Interviewer: The target is a DUF4102 domain-containing protein from Campylobacter, possibly just one domain of it: MLTQKDIVNISPKDKKFLISDSDNLFVLVYPSGKKSFVFDCKDPKTRKLKRITLGQFPQISIKEARDKKMR

The starting antibody Fv is: VH: EVQLVESGGGLVKPGGSLRLSCAASGFTFSNTLMNWVRQAPGKGLEWVGRILSKLVGYPTDYAAPVKGRFTISRDDSKNTLYLQMNSLKSEDTAVYYCTTVVDSDDDGIDSDYWGQGTLVTVSS VL: QSVLTQPPSVSGAPGQRVTISCTGSSSNTIAGNDVYWYQQLPGTAPKLIIYGNTNRPSGVPDRFSASKSGPSASLAITGLQAEDEADYYCQSFDSSVNGITVFGTGTKVTVL

This is the structural model for those sequences.
């Protein structure tokens, strides 16, 4: 599981990428250096995988992102 | 429309110096990671280095063959990327491209942009 | 510096299938990072044709496809056409060096 310091220290790449924290919770890292918490889930209506943005680091913490995921 | 235009290439003797510029338009330049990529005549693509965005304080990284000789900088007020090349060698002869990725607001692909390149020739 | 190895050239007749391999020398490149593919037509800048290992940008024909397994990736061109004659580069990252960009050695595709 990631810490706040772990997330601060993630270097951007020339393309966006994901780093896993826990079940279906990720940090999406953009080339700009922007970092967003995203949650991959199955839409109950369509049954397709979808990605929900929970918030941006550091405006929300990894702990806050885990709390939003549980809902 | 996103545009990247390199300039400053030319003929230079070994041991000399040259400064390349890359003028950018059509996107928020300060939000981007910028790369220099080179291609020697008839050869493959070689990553030269990068400078990260204002958000993360402009750190740089360099390929081993150019580290210590090349310096990447940017001026976000002028939307311009620079490559200062010192102690030039014949193996630095190449077309130099600036490149960037502009972030997508959706989950789609980030758009990848390249300039048309500027030729640097290092010859006695 | 990490290197992604590609064959120098491949060739095929019109309508045939060709493949281009791309292999990283360590677990810090292809095995741990997404792979991208570029097409470079003569005298032009490279164009992205595959992103995120397998996906095609809008406007790229579905006869281009790609896959990744462990330290290796592969680009396939089916229904080979004269306009596919170009240089092709894979690209990934080196996780051991701040995720810097690494290009493959390049493959010239010749249409016979």
């Amino acid at each position: 599981m990631l810490t706040q310091k772990d997330i601060v220290n993630i270097s951007p790449k020339d393309k966006k990428f994901l780093i896993s924290d826990s079940d279906n919770l990720f940090v999406l890292v953009y080339p700009s250096g922007k970092k967003s918490f995203v949650f991959d889930c199955k839409d109950p209506k369509t049954r397709k995988l979808k990605r929900i943005t929970l918030g941006q680091f550091p405006q929300i913490s990894i702990k806050e992102a885990r709390d939003k995921k549980m809902r | 429309e996103v545009q990247l235009v390199e300039s400053g290439g030319g003929l230079v003797k070994p041991g000399g110096s040259l400064r390349l510029s890359c003028a950018a338009s059509g996107f928020t330049f300060s939000n981007t990671l910028m790369n220099w990529v080179r291609q020697a005549p008839g050869k493959g693509l070689e990553w030269v280095g990068r400078i990260l965005s204002k958000l993360v304080g402009y750190p740089t990284d360099y390929a081993a063959p150019v580290k210590g000789r090349f310096t990447i900088s940017r001026d976000d007020s002028k939307n311009t990327l620079y490559l200062q090349m010192n102690s030039l060698k014949s193996e630095d002869t190449a077309v130099y491209y600036c490149t960037t990725v502009v972030d997508s607001d959706d989950d789609g692909i980030d758009s990848d942009y390249w300039g048309q390149g500027t030729l640097v020739t290092v010859s006695s | 510096q990490s290197v992604l190895t590609q064959p120098p050239s491949v060739s095929g007749a019109p309508g045939q299938r060709v493949t281009i391999s791309c292999t990283g020398s360590s677990s810090n490149t292809i095995a741990g990072n997404d792979v991208y593919w570029y097409q470079q037509l003569p005298g032009t800048a490279p164009k992205l044709i595959i992103y995120g290992n397998t996906n095609r940008p809008s406007g790229v024909p579905d006869r281009f496809s790609a896959s990744k397994s462990g330290p290796s990736a592969s680009l396939a061109i089916t229904g080979l056409q004269a306009e596919d004659e170009a240089d092709y580069y894979c690209q990934s990252f080196d996780s051991s060096v701040n995720g810097i960009t690494v290009f493959g050695t390049g493959t010239k595709v010749t249409v016979l």

Where does it sit?

Designer: On a lysine-rich loop, Pro12 through Lys16, and a neighbouring turn around Pro31. Binder residues carry H: or L: for heavy or light chain, target residues have no prefix, and numbering is sequential along each chain. Every structure and outcome here is computed, not measured.

Interviewer: The first round is H:D103G/H:D107P/L:N33D/L:F93K. H:Asp103 contacts Tyr30 and Ser32, H:Asp107 grazes Lys16 and Arg51, L:Asn33 hydrogen-bonds to Lys13, and L:Phe93 lies against Lys13 through Lys15. Where does this stand relative to the parent sequence?

Designer: Far behind in predicted binding, with no reliable placement on the target. A lysine between Lys13 and Lys15 could be repelled, though any of the four mutations may contribute.

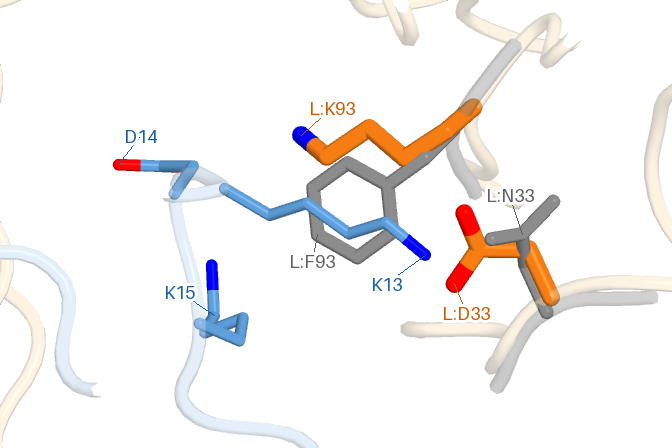
L:F93K and L:N33D beside Lys13, Asp14 and Lys15, overlaid on the parent's pose, with old side chains gray, new ones orange and target residues blue. The close-ups each come from a single predicted structure, whose polar contacts are dashed; the description keeps to bonds found in a majority of the models.

Interviewer: Take H:L33Y/H:L55M/H:D107E/H:D112S. The leucines touch Pro31 and Gly33 respectively, H:Asp107 is peripheral, and H:Asp112 salt-bridges Lys15 while sitting near Asp14. Should I expect binding to stay intact?

Designer: Expect it to change, much for the worse. No dependable complex emerges. Serine cannot keep the Lys15 salt bridge, which is one possible cause.

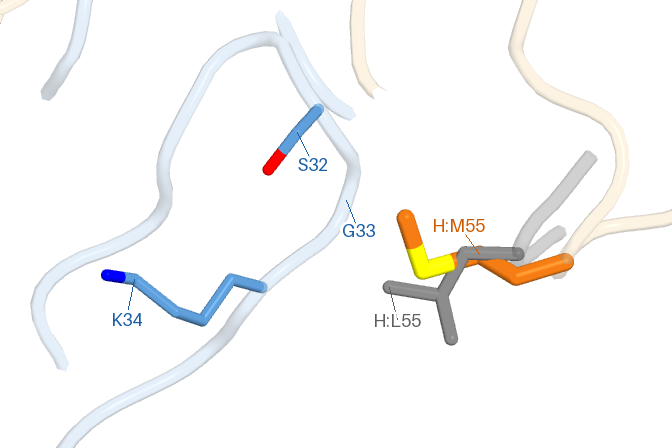
H:L55M near Ser32, Gly33 and Lys34, overlaid on the parent's pose.

Interviewer: H:D107E/L:F93I alters that peripheral aspartate and the phenylalanine against Lys13 through Lys15. Is it a better binder?

Designer: No, it is predicted to be far poorer, and its placement is uncertain. Isoleucine may cover the loop less well than a flat ring, but the glutamate's effect isn't separated out.

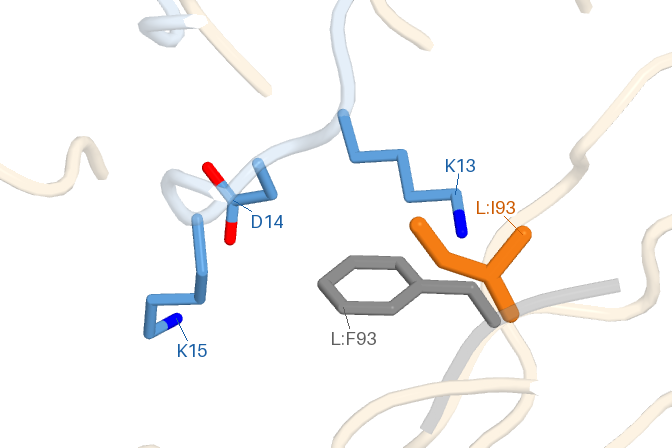
L:F93I beside Lys13, Asp14 and Lys15, overlaid on the parent's pose.

Interviewer: In H:N35T/H:S104D, H:Asn35 starts out hydrogen-bonded to Asp14, and H:Ser104 brushes Lys16 and Tyr30. Where does that land?

Designer: Ahead in the prediction, so it becomes the parent sequence. H:Thr35 keeps the Asp14 bond, and the H:Asp104 backbone bonds to Lys34. Asp14 also gains a hydrogen bond from H:Trp47 and a salt bridge from H:Arg50, while H:Asp103 trades Tyr30 and Ser32 for a salt bridge with Lys16. Better pairing of these charges plausibly helps, though neither mutation can be credited alone.

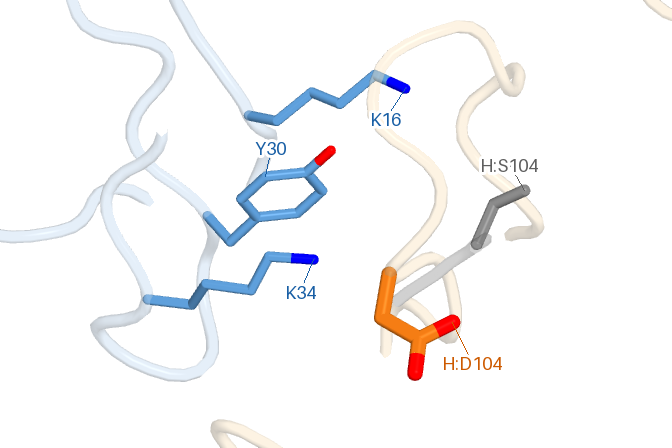
H:S104D with Lys16, Tyr30 and Lys34.

Interviewer: Next is H:N31H/H:L33M/H:D103L/L:Y36D. H:Asn31 skims Ser32, H:Leu33 meets Asp14 and Pro31, H:Asp103 pairs with Lys16, and L:Tyr36 rests against Lys15. Does binding hold?

Designer: It is predicted to worsen sharply, leaving no trustworthy pose. Removing both an acid near the lysines and the ring beside Lys15 may be too much.

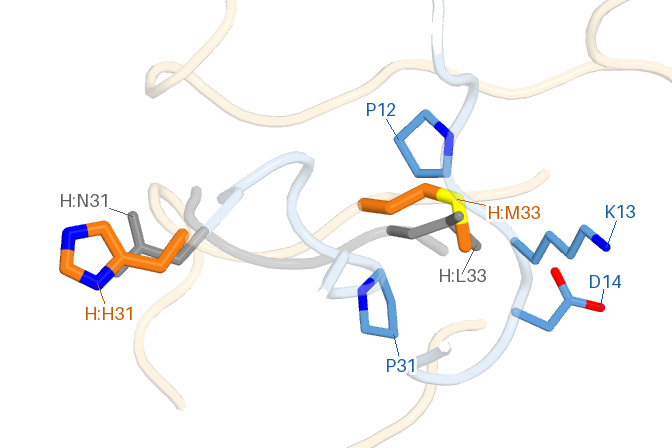
H:L33M and H:N31H with Pro12, Lys13, Asp14 and Pro31.

Interviewer: L:Y36P/L:F93W replaces two rings that flank Lys15. Does it make a better binder?

Designer: No, a much poorer one computationally, with no settled position. Proline may distort CDR-L1 and tryptophan may crowd the target loop.

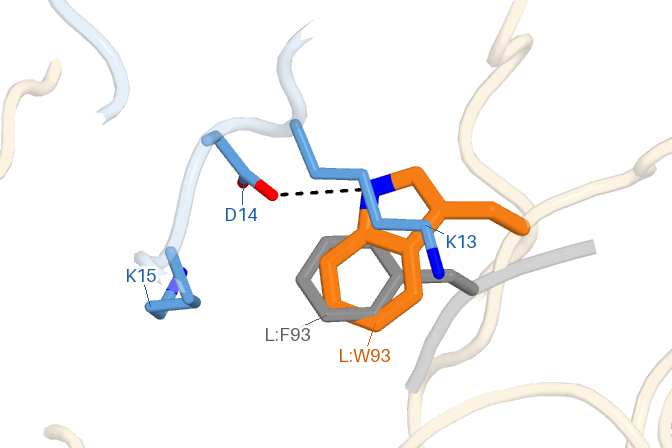
L:F93W beside Lys13, Asp14 and Lys15.

Interviewer: Consider H:L33D/H:D106W. H:Leu33 touches Asp14 and Pro31. H:Asp106 nestles against Leu28 and Val38, hydrogen-bonds to Tyr30, Ser36 and Thr53, and salt-bridges Lys34. How does it compare?

Designer: It falls behind in the prediction, and the pose shifts. H:Trp106 only grazes Leu49, Lys50 and Arg51, and H:Asp33 hardly reaches Pro31. Tryptophan probably cannot reproduce the small carboxylate's polar network, and an acid near Asp14 may add repulsion.

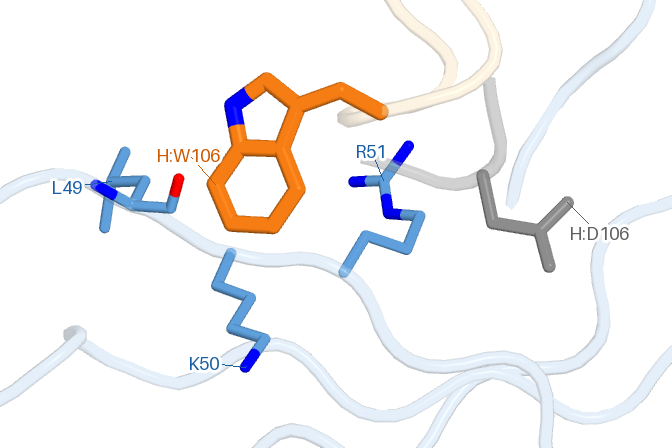
H:D106W near Leu49, Lys50 and Arg51, with the parent overlaid on the new pose.

Interviewer: With H:L52P/H:D103E, the leucine lies against Pro12 and the aspartate salt-bridges Lys16. Should I expect a change?

Designer: Yes, a predicted change for the better, and both mutations carry forward. H:Pro52 keeps the Pro12 contact, H:Val56 joins it, and H:Leu33 extends to Pro12 and Lys13. H:Glu103 gives up the salt bridge and only brushes Tyr30 and Ser32, and several backbone hydrogen bonds go. Closer nonpolar packing around Pro12 may outweigh those losses.

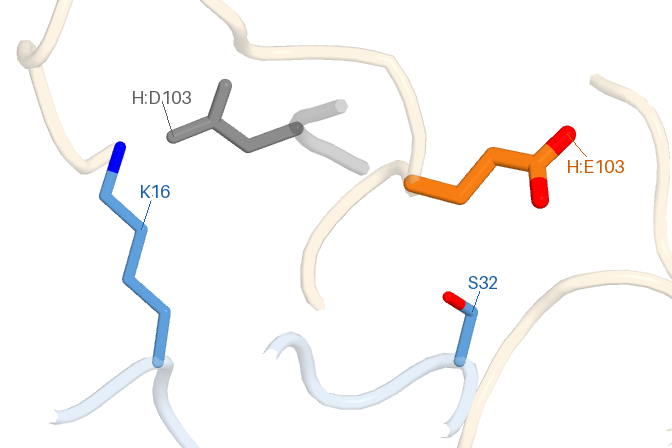
H:D103E with Lys16 and Ser32.

Interviewer: Now H:L33P/H:D105S/L:F93Y/L:T101I. H:Leu33 spans Pro12 through Asp14 plus Pro31, H:Asp105 skims Tyr30, L:Phe93 contacts Lys13 and Lys15, and L:Thr101 hydrogen-bonds to Asp14. Is this the better binder?

Designer: No, it is modelled as far poorer and cannot be placed reliably. Isoleucine lacks the hydroxyl for Asp14, and proline lacks leucine's reach, so either could matter.

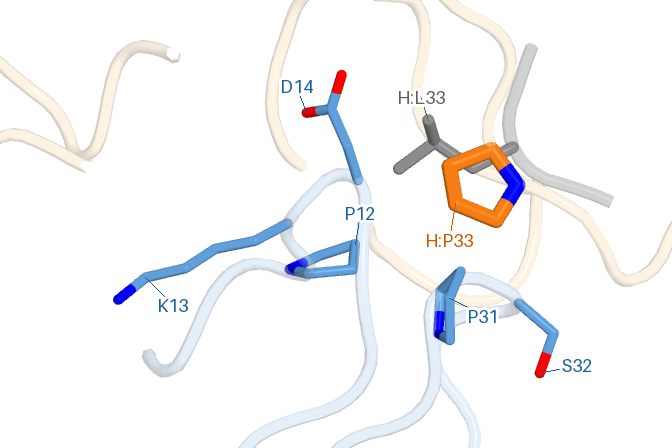
H:L33P with Pro12, Lys13, Asp14, Pro31 and Ser32, overlaid on the parent's pose.

Interviewer: In H:R50K/L:Y36L, the arginine salt-bridges Asp14, while the tyrosine lies along Lys15 and bonds to the Lys16 backbone. Where does this one stand?

Designer: Far behind, by prediction. H:Lys50 bonds to the Pro12 backbone instead of pairing with Asp14. L:Leu36 still touches Lys15 but makes no Lys16 bond, and H:Asp112 loses its Lys15 salt bridge. Losing two ion pairs is a likely reason. Keeping a residue's charge need not preserve its geometry.

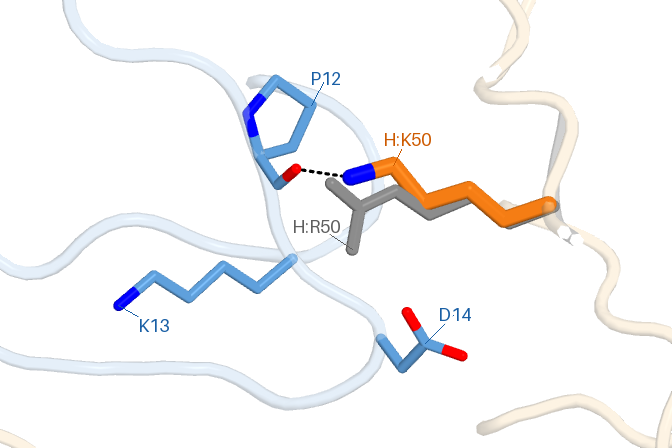
H:R50K with Pro12, Lys13 and Asp14.

Interviewer: What about H:N31K/H:P52L/H:V101S/L:V97L? H:Asn31 grazes Ser32, H:Pro52 meets Pro12, H:Val101 sits against Lys15, and L:Val97 has no steady contact. Is binding left intact?

Designer: No, it is predicted to deteriorate greatly. H:Ser101 only skims Asp14 and Lys15, while the other three positions contact much as before. H:Leu33 loses Lys13 and H:Val56 loses Pro12. Looser packing on the loop may be responsible, despite a new salt bridge from H:Glu103 to Lys34.

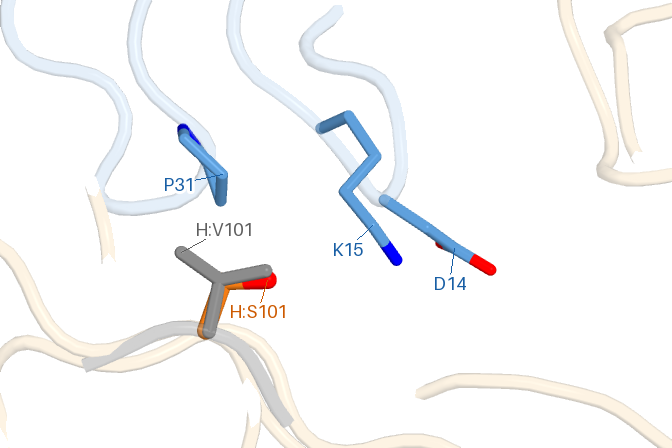
H:V101S with Asp14, Lys15 and Pro31.

Interviewer: Then H:L33K/H:L55K/H:V101K/L:Y36Q. H:Leu33 covers the loop and Pro31, H:Leu55 touches Gly33, and H:Val101 and L:Tyr36 flank Lys15. Does it bind better?

Designer: No, far worse in the prediction, with no credible arrangement. Three added lysines facing a lysine-rich surface probably bring repulsion while removing nonpolar contacts.

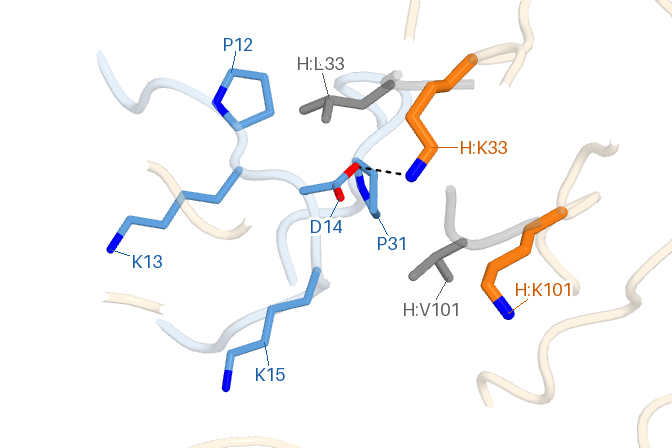
H:L33K and H:V101K with Pro12 through Lys15 and Pro31.

Interviewer: H:P52N/L:F93Y changes the proline against Pro12 and the ring against Lys13 and Lys15. How does it rank?

Designer: Far behind in computed binding, without a dependable pose. Both mutations add polarity at packing positions, which may be unwelcome, but their effects can't be separated.

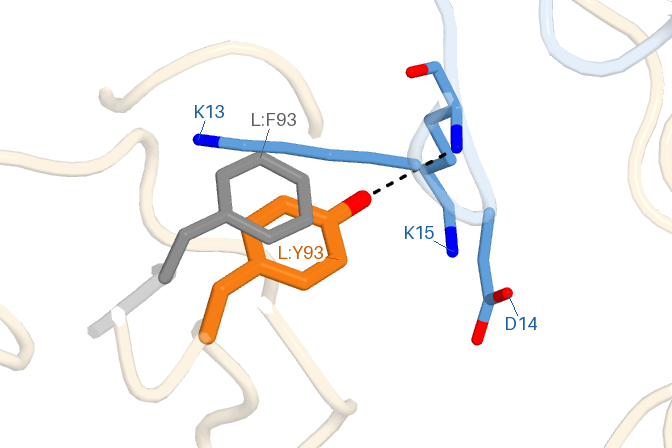
L:F93Y beside Lys13, Asp14 and Lys15.

Interviewer: Take H:R50G/H:L55V/H:D105L/L:N98H. H:Arg50 pairs with Asp14, H:Leu55 touches Gly33, and H:Asp105 and L:Asn98 brush Tyr30 and Ser11 respectively. Should I expect binding to change?

Designer: Expect a large change for the worse, with the placement unresolved. Glycine removes the Asp14 salt bridge, as lysine did earlier, making it a suspect among the four.

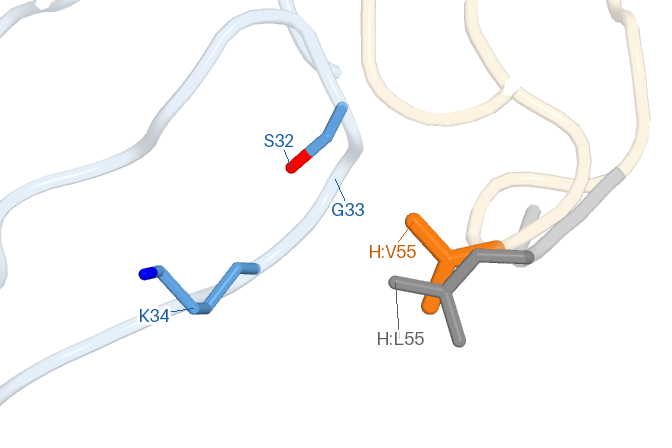
H:L55V near Ser32, Gly33 and Lys34, overlaid on the parent's pose.

Interviewer: In H:V56G/H:I109A/L:G32V/L:Y36F, H:Val56 touches Pro12, H:Ile109 grazes Lys16, and L:Gly32 has no steady contact. L:Tyr36 lies along Lys15 and bonds to the Lys16 backbone. Is this a better binder?

Designer: Yes, it is predicted to be better, and all four mutations are kept. L:Phe36 stays against Lys15 without the Lys16 bond, so that hydroxyl appears dispensable. H:Gly56 and L:Val32 make no steady contact, and H:Ala109 still only grazes Lys16. H:Tyr58 now lies against Ser11 and Pro12, and H:Arg50 against Lys13, while H:Ser53 and H:Leu55 let go of Ser32 and Gly33. Glycine may let CDR-H2 resettle around Pro12, though no mutation is isolated.

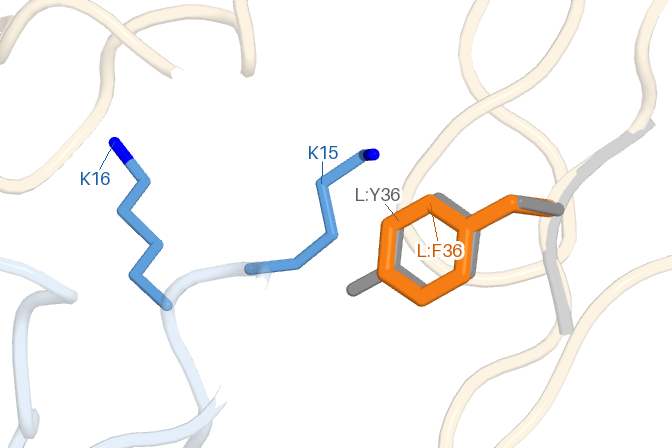
L:Y36F with Lys15 and Lys16.

Interviewer: Which design comes out best overall?

Designer: That one, combining H:N35T/H:L52P/H:V56G/H:D103E/H:S104D/H:I109A/L:G32V/L:Y36F. Its predicted binding is far better than the start's, with moderate confidence in the interface.

Its sequence is: VH: EVQLVESGGGLVKPGGSLRLSCAASGFTFSNTLMTWVRQAPGKGLEWVGRIPSKLGGYPTDYAAPVKGRFTISRDDSKNTLYLQMNSLKSEDTAVYYCTTVVEDDDDGADSDYWGQGTLVTVSS VL: QSVLTQPPSVSGAPGQRVTISCTGSSSNTIAVNDVFWYQQLPGTAPKLIIYGNTNRPSGVPDRFSASKSGPSASLAITGLQAEDEADYYCQSFDSSVNGITVFGTGTKVTVL

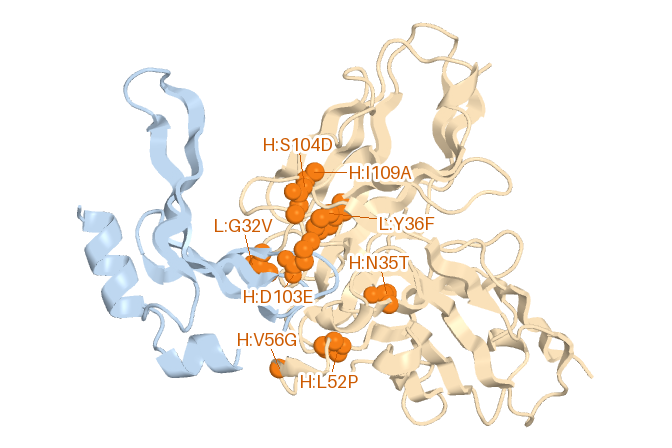
The final complex, with the target pale blue, the binder pale orange and side chains that differ from the start as orange spheres.

Interviewer: So what does this target want from a binder?

Designer: The predictions favor surrounding Asp14 with hydrogen-bond donors, H:Thr35, H:Trp47 and L:Thr101, plus a salt bridge from H:Arg50. Lys15 suits nonpolar neighbours along its stem, H:Val101, L:Phe36 and L:Phe93, with H:Asp112 and L:Tyr38 meeting its charged tip. Pro12 suits close packing from H:Leu33, H:Pro52 and H:Tyr58. An acidic CDR-H3 complements the basic surface, with H:Glu103 bonding to Ser32 and the compact H:Asp106 bonding to Tyr30, Ser36 and Thr53.

They disfavor extra lysines at the interface, bulk at H:Asp106, and replacing H:Leu33, H:Arg50 or L:Phe93. Those mutations always came with others, so these cautions are inferences from combinations.